Side-chain edits in a minibinder against a RelE/ParE family toxin

The surface covered by the binder comprised two helices, the loop between them and a neighbouring strand and turn of a RelE/ParE family toxin from a bacterial type II toxin-antitoxin system. All structures and binding effects described here were predicted by computation, and none was measured in the laboratory.

Target sequence: MDFEIEKKELIELYTTGKSKRLPPGIAYKFVDRIERIKASKTIDDLRNPPSMNFEKMQGHDNTFSIRLNQQYRLIFIVEFADKEMKTGKVYVKEIWDHGKKY

Starting sequence of the 89-residue binder: GEEEVEGGVTLKEYREEAKSMVEKVKDEEQAKRKTNILLQMLKSPNREVRKVAIKALRELAKNKNKKIARVAKRKIKKAKKMGIDTNLQ

Predicted complex (target, then binder):
């Protein structure tokens, strides 16, 4: 699926692998998850592996999360292009660590 | 459970990530990103994380793709210029 990364620090992280604020292990996970989003055909592809814990966020329109590890989650929005809400463009918003946003 | 090293990341996770970085690298662009991540691991206060990182960089420097190998070799040279110990065993 097409994607766009909104935060400058996360754009730099994806394009270069560099991050000032995130541990390198989390930086790797982020890059890995973006590659998975890029390779996906539909949103359902992100349900695998189950360890990514793909979830729709309650109280937020078309907002989803996937786990980077036990403490960090990637938050993104999907602008769906179809009535079945399967395909569209992914907007990568931020990384969460129990209330701390990156 | 395995001991957390930094920011919720365990030594086991670092080993798995480093292995994946070496095995899955496809091109020069991926090598640049991955070797920058490995360079940050070389700055870790944890000696075992630093060993994982330098081992992975050395493996990438031997990659069949000359562009990937060159990127890794440049990153090892950069680490040495920064005063990072690249001779860990």
């Amino acid at each position: 699926m097409d994607f766009e990364i909104e935060k400058k620090e996360l754009i730099e992280l994806y394009t270069t692998g560099k991050s000032k604020r995130l541990p390198p292990g989390i930086a790797y996970k982020f890059v890995d998850r973006i590659e998975r989003i890029k390779a996906s055909k539909t949103i359902d592809d992100l349900r695998n592996p189950p360890s990514m814990n793909f979830e729709k966020m309650q109280g937020h329109d078309n907002t989803f999360s996937i786990r980077l590890n036990q403490q960090y989650r990637l938050i993104f929005i999907v602008e769906f292009a179809d009535k079945e809400m399967k395909t569209g463009k992914v907007y990568v918003k931020e990384i969460w660590d129990h209330g701390k946003k990156y | 459970g395995e001991e957390e090293v930094e920011g919720g990341v365990t030594l086991k996770e670092y080993r798995e990530e480093a292995k994946s970085m070496v095995e899955k690298v496809k091109d020069e662009e991926q090598a640049k990103r991955k070797t920058n991540i490995l360079l940050q691991m070389l700055k870790s206060p944890n000696r075992e994380v630093r060993k994982v990182a330098i081992k992975a960089l050395r493996e990438l420097a031997k990659n069949k793709n000359k562009k990937i190998a060159r990127v890794a070799k440049r990153k090892i040279k950069k680490a040495k210029k920064m005063g990072i110990d690249t001779n860990l065993q």

The binder's first two helices faced the target between Tyr14 and Glu35, while its N-terminal loop reached target Asn69 and Gln71. Each mutant was made from the best design so far, called the incumbent, and compared with it. Edits always refer to the binder.

1. The combination E4A, E6P, E13W and R33E was predicted to be strongly deleterious, and the starting design remained the incumbent. The three glutamates had only grazed the target. Arg33, in helix 2, had hydrogen-bonded to the backbone of target Tyr14 and formed a salt bridge with target Glu35. The mutant could not be docked with confidence. Placing a carboxylate beside Glu35 was a plausible cause, although the edits were not separated.

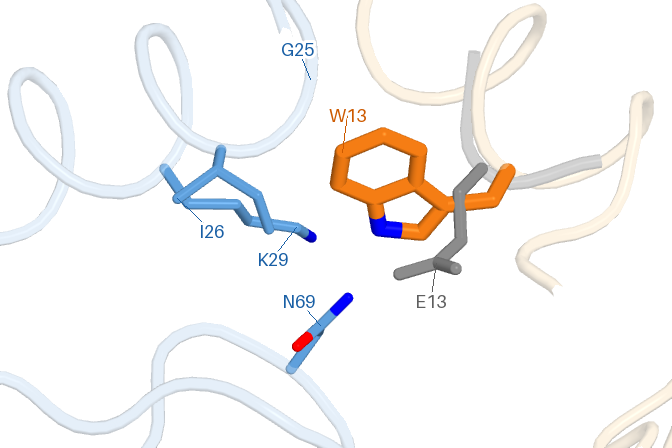
E13W, superposed on the earlier pose, near target Gly25, Ile26, Lys29 and Asn69, with the old side chain gray, the new one orange and target residues blue. In every panel, a dashed line is a polar contact in that particular model; the text goes by what most predictions agree on, which may be fewer bonds.

2. With D27T and V52A, predicted binding was improved, and this mutant became the incumbent. Neither position, one in a loop and the other in helix 3, made a lasting contact with the target before or after. Binder Lys34 gained a salt bridge with target Glu35, but any benefit of the edits appeared to be indirect.

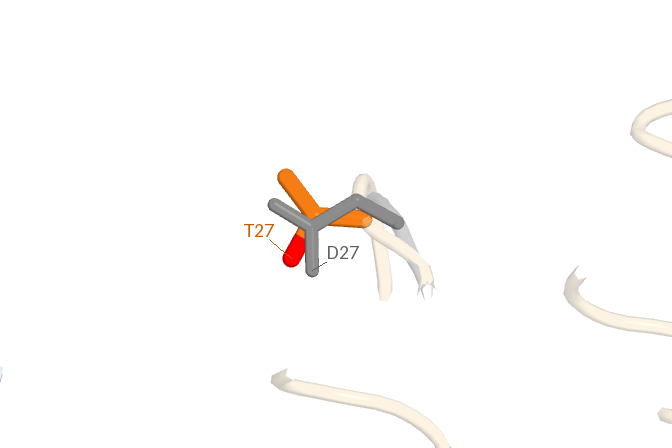
The D27T edit, with no target residue close enough to be drawn.

3. Pairing G7E with Y14F gave a far poorer predicted binder, which was discarded. Loop residue Gly7 had lightly brushed target Pro23, Ile26, Gln71 and Tyr72, and binder Tyr14, in helix 1, had rested against target Pro24 and Gly25. No reliable complex emerged. A glutamate may have crowded the loop, or the tyrosine hydroxyl may have mattered.

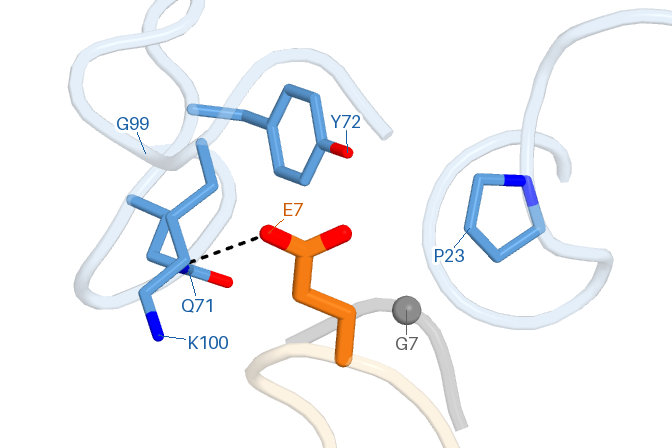
G7E beside target Pro23, Gln71 and Tyr72.

4. The E17F and M21F mutant was strongly disfavored by the calculation and was set aside. In helix 1, Glu17 had lain against target Gly25, Tyr28 and Lys29, pairing with the lysine's charge, while Met21 had leaned on Tyr28. The mutant's placement was uncertain. Two rigid rings may have fitted around Tyr28 less readily than the flexible chains they replaced.

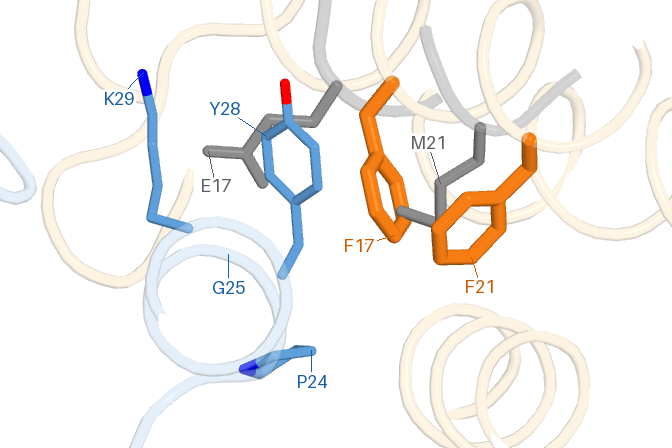
E17F and M21F with target Pro24, Gly25, Tyr28 and Lys29.

5. G7W, E13S, E17I and I37L together greatly reduced predicted binding, leaving the incumbent in place. Ile37, in helix 2, had contacted target Gly17, Pro24 and Tyr28, and leucine offered similar hydrophobicity in a different shape. The mutant also put a bulky ring in the loop and removed the polar tip of residue 17. Without a dependable model of the complex, no single edit could be blamed.

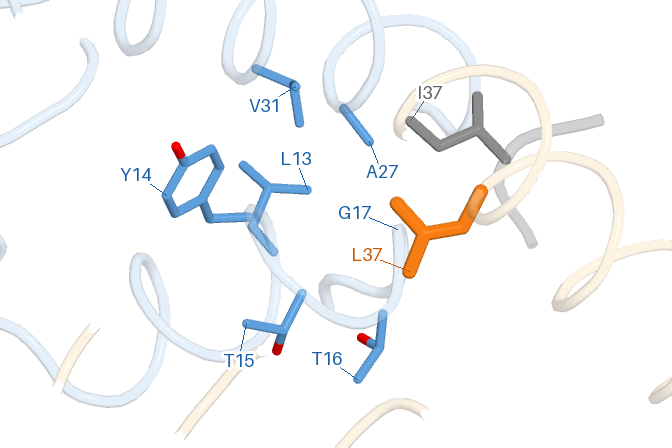
I37L near target Thr16, Gly17, Ala27 and Val31.

6. A mutant carrying V9L, Y14E, R33I and Q40K was predicted to bind much more weakly and was not retained. Binder Val9 had touched target Gly25 and Ile26, and binder Tyr14 and Gln40 had both met target Pro24. No convincing binding mode was found. Likely liabilities were the loss of the ring over Pro24 and the inability of Ile33 to supply the arginine's hydrogen bond or salt bridge.

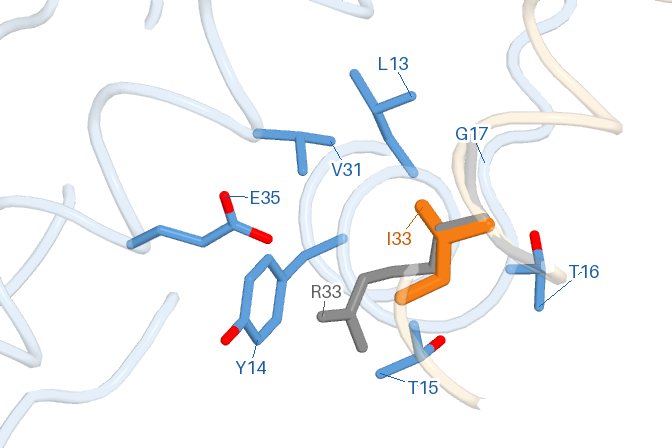
R33I with target Tyr14, Thr15, Thr16, Val31 and Glu35.

7. V9I with K24N was predicted to be deleterious, so the incumbent stood. In the loop, Ile9 kept the valine's contacts with target Gly25 and Ile26 and also reached Asn69. Asn24, in helix 1, removed a positive charge from the vicinity of target Arg36, and binder Ile37 picked up target Ala27. These changes looked helpful, and although binder Lys34 lost its salt bridge with target Glu35, the contacts did not clearly explain the result.

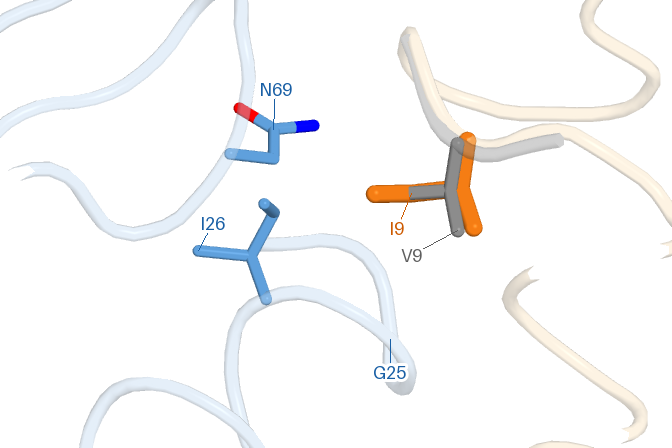
V9I beside target Gly25, Ile26 and Asn69.

8. After Y14V and E17D, predicted binding was sharply reduced, and both edits were dropped. Val14 touched target Tyr28 instead of covering Pro24 and Gly25. Asp17 hydrogen-bonded to Tyr28 and kept the salt bridge with Lys29, but no longer reached Gly25. Binder Glu13 also paired with Lys29, and the backbone bond to target Asn69 passed from Gly8 to Gly7. The extra polar contacts apparently could not compensate for the shorter side chains' retreat from Pro24 and Gly25.

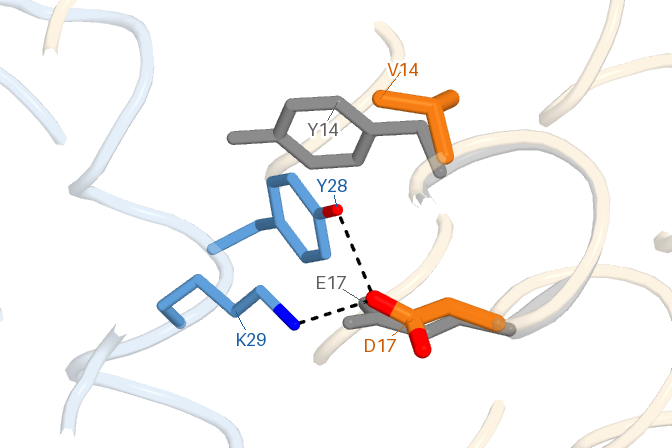
E17D and Y14V near target Tyr28 and Lys29, with the old binder superposed on the new pose.

9. The calculation heavily disfavored G8L with E13R, and the incumbent was kept. Gly8 had hydrogen-bonded through its backbone to target Asn69, while Glu13 had sat at the margin of target Lys29 and Asn69. The mutant had no well-defined position on the target. Leucine may have hindered the loop's close approach, and arginine may have been repelled by Lys29.

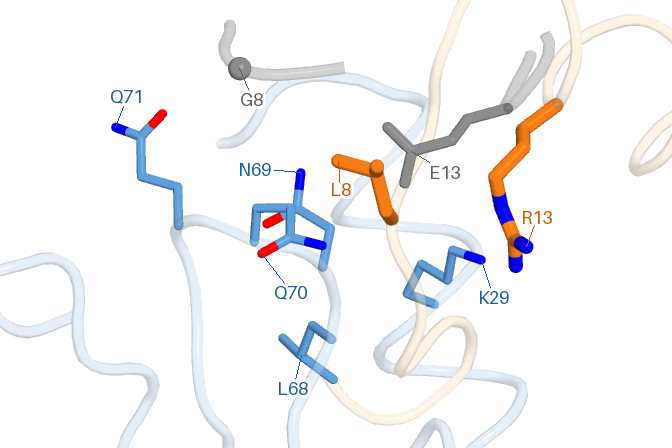
G8L and E13R, superposed on the earlier pose, near target Lys29, Asn69 and Gln71.

10. The single edit K34N yielded a better predicted binder and a new incumbent. Lys34, in helix 2, had formed a salt bridge with target Glu35, whereas Asn34 merely skimmed target Tyr28. The neighbouring Arg33 gained contact with target Val31 and lost it with Thr15. The lysine's salt bridge was therefore dispensable, and a smaller, neutral neighbour may have let the arginine settle more favorably.

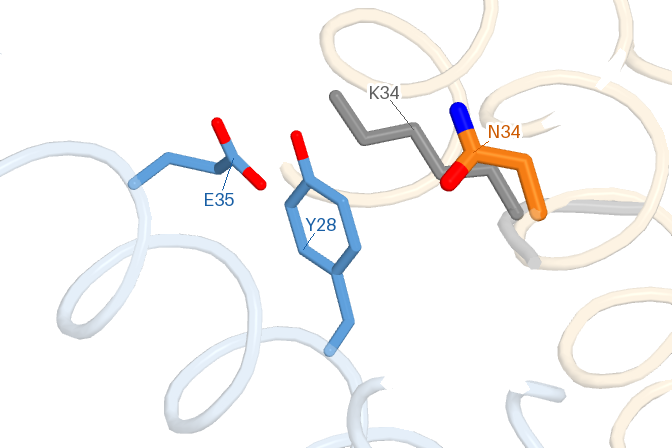
K34N with target Tyr28 and Glu35.

11. Q40E alone was predicted to be neutral and was not adopted at this step. Glutamine and glutamate at this helix 2 position both lay against target Pro24. Their near-identical shapes suggested that this contact depended more on fit than on charge.

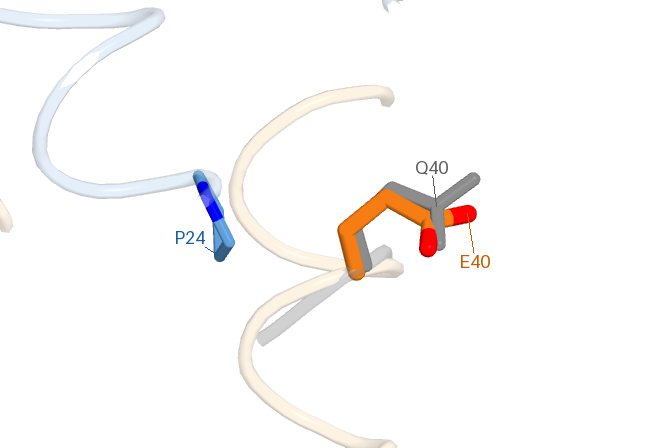
Q40E beside target Pro24.

12. For E17Q with N34Y, predicted binding was essentially unchanged, and the incumbent stayed. Glu17 had touched target Lys29 in the incumbent, though no longer through a salt bridge. Gln17 gave up that contact, remained against Gly25 and Tyr28, and hydrogen-bonded to the Gly25 backbone, as an amide donor can. Tyr34 spread over target Tyr28 and Val31, while binder Ser20 lost its packing against Tyr28. New hydrogen bonds from binder Gly7 to Asn69 and from binder Lys24 to Tyr28 brought no net advantage.

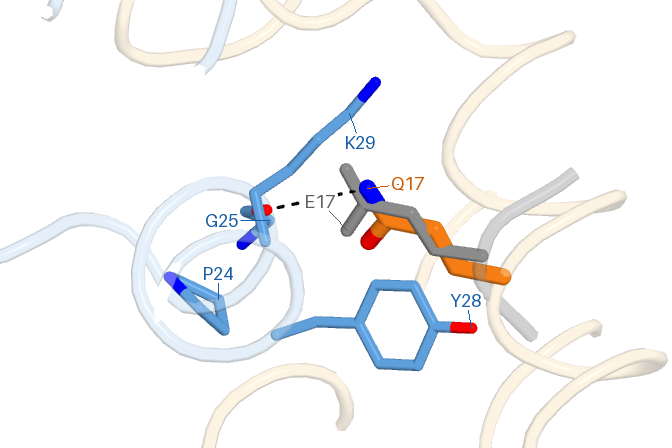
E17Q with target Pro24, Gly25, Tyr28 and Lys29.

13. The mutant combining E6D, V9T, E17Q and Q40E was predicted to bind more tightly and replaced the incumbent. Gln17 again bonded to the backbone of target Gly25, and binder Tyr14 now did so too. Thr9 kept Gly25 but released Ile26, while Asp6 and Glu40 retained their predecessors' contacts with Pro23 and Pro24. Binder Gly7 bonded to target Asn69 and Ile37 reached Ala27, while binder Lys24 lost both a salt bridge with target Asp32 and its proximity to Arg36. Better backbone hydrogen bonding may have contributed, but no edit could be credited alone.

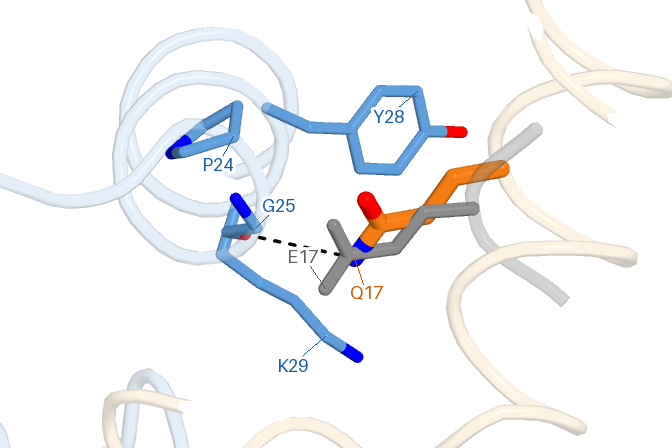
E17Q among target Pro24, Gly25, Tyr28 and Lys29.

14. D6A and Q17F were predicted to be markedly deleterious and were not carried forward. The binder adopted a different pose, in which Ala6 made a backbone hydrogen bond to target Lys29 instead of grazing Pro23, and Phe17 lay across Tyr28, Val31 and Asp32. Phenylalanine could not reproduce the glutamine's bond to target Gly25, which may have helped to fix the earlier orientation.

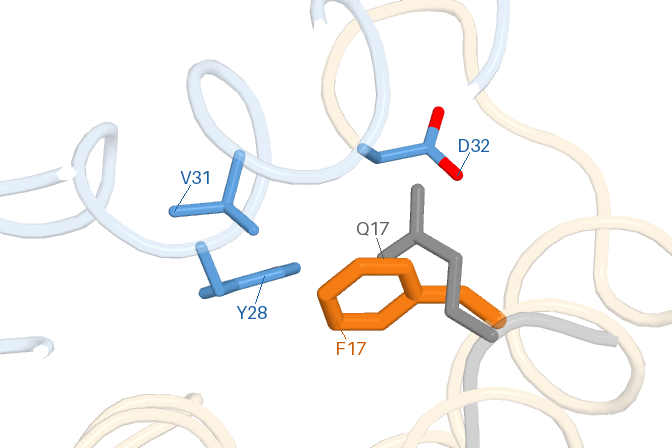
Q17F near target Tyr28, Val31 and Asp32, with the old binder superposed on the new pose.

15. S20A together with A53G made little difference to predicted binding, so the incumbent was retained. Ser20, in helix 1, had touched and hydrogen-bonded to target Tyr28, whereas Ala20 made only slight contact. Position 53, in helix 3, had no persistent target contact in either form. The serine's hydrogen bond thus seemed to contribute little.

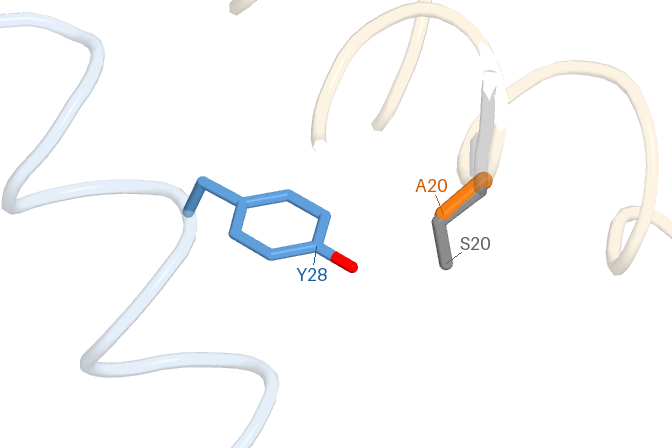
S20A beside target Tyr28.

16. The set D6W, E13Y, M21R and M41I produced a much poorer predicted binder and was rejected. Asp6 and Glu13 had been peripheral, but Met21 had met target Tyr28, and Met41, in helix 2, had met Pro24. The complex could not be modelled reliably. Exchanging pliable methionines for a charged and a branched residue may have spoiled those contacts, though the new rings could equally have interfered.

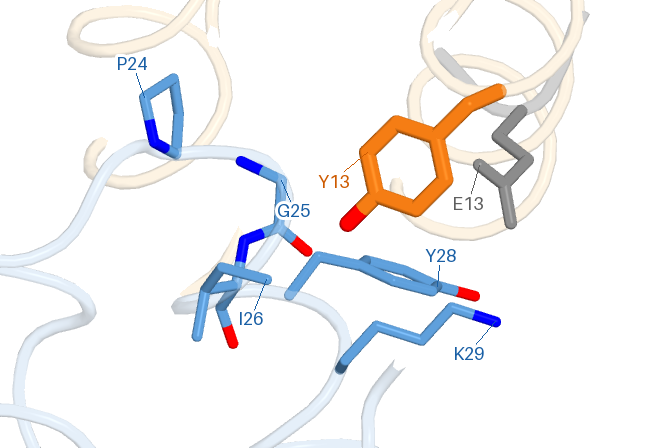
E13Y, superposed on the earlier pose, near target Gly25, Ile26, Tyr28 and Lys29.

17. N36R by itself was disfavored by the calculation, and the incumbent remained. Asn36, in helix 2, had hydrogen-bonded to the backbone of target Thr16 and touched Lys18. Arg36 in the binder contacted target Gly17 and Lys18 but lacked that bond. Its loss, with a positive charge placed beside Lys18, probably outweighed the relief of binder Lys78 no longer lying near that lysine.

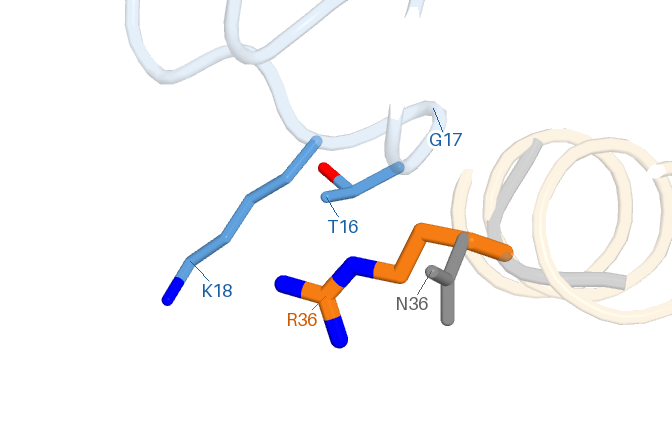
N36R with target Thr16, Gly17 and Lys18.

Mutant 13 was the best design overall. It carried E6D, V9T, E17Q, D27T, K34N, Q40E and V52A, had a confidently modelled interface, and was a far better predicted binder than the starting design.

Final sequence: GEEEVDGGTTLKEYREQAKSMVEKVKTEEQAKRNTNILLEMLKSPNREVRKAAIKALRELAKNKNKKIARVAKRKIKKAKKMGIDTNLQ

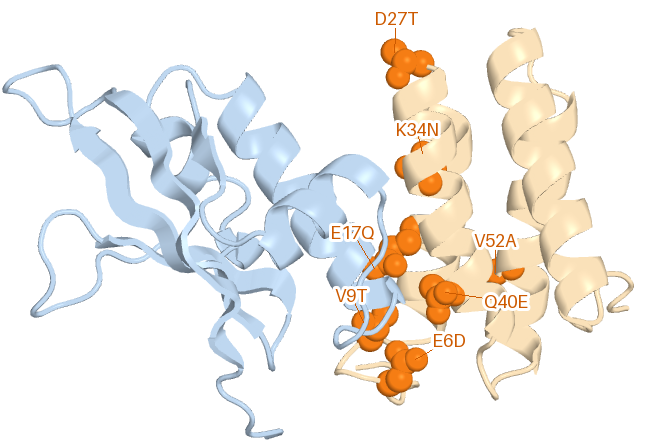
The final complex, with the target pale blue, the binder pale orange and side chains that differ from the start as orange spheres.

Taken together, the predictions favored close cover of target Pro24, Gly25 and Tyr28, supported by hydrogen bonds to the target backbone. Binder Tyr14 supplied a ring and a hydrogen bond, Gln17 supplied a polar group of suitable reach, and Met21, Ile37 and Met41 supplied hydrophobic surface. On helix 2, the favored design kept Arg33 against target Glu35 and the Tyr14 backbone, with Asn36 bonded to target Thr16. Glycines at binder positions 7 and 8 held the loop against target Asn69. Asparagine was preferred to lysine at position 34, while position 40 accepted glutamine or glutamate and position 20 tolerated alanine.

The calculations disfavored arginine at position 36, beside target Lys18. They also disfavored every mutant that replaced binder Tyr14, Arg33 or either loop glycine, or that shortened residue 17 or made it hydrophobic, although these warnings came from combined edits. Additional salt bridges were not a dependable route to tighter predicted binding.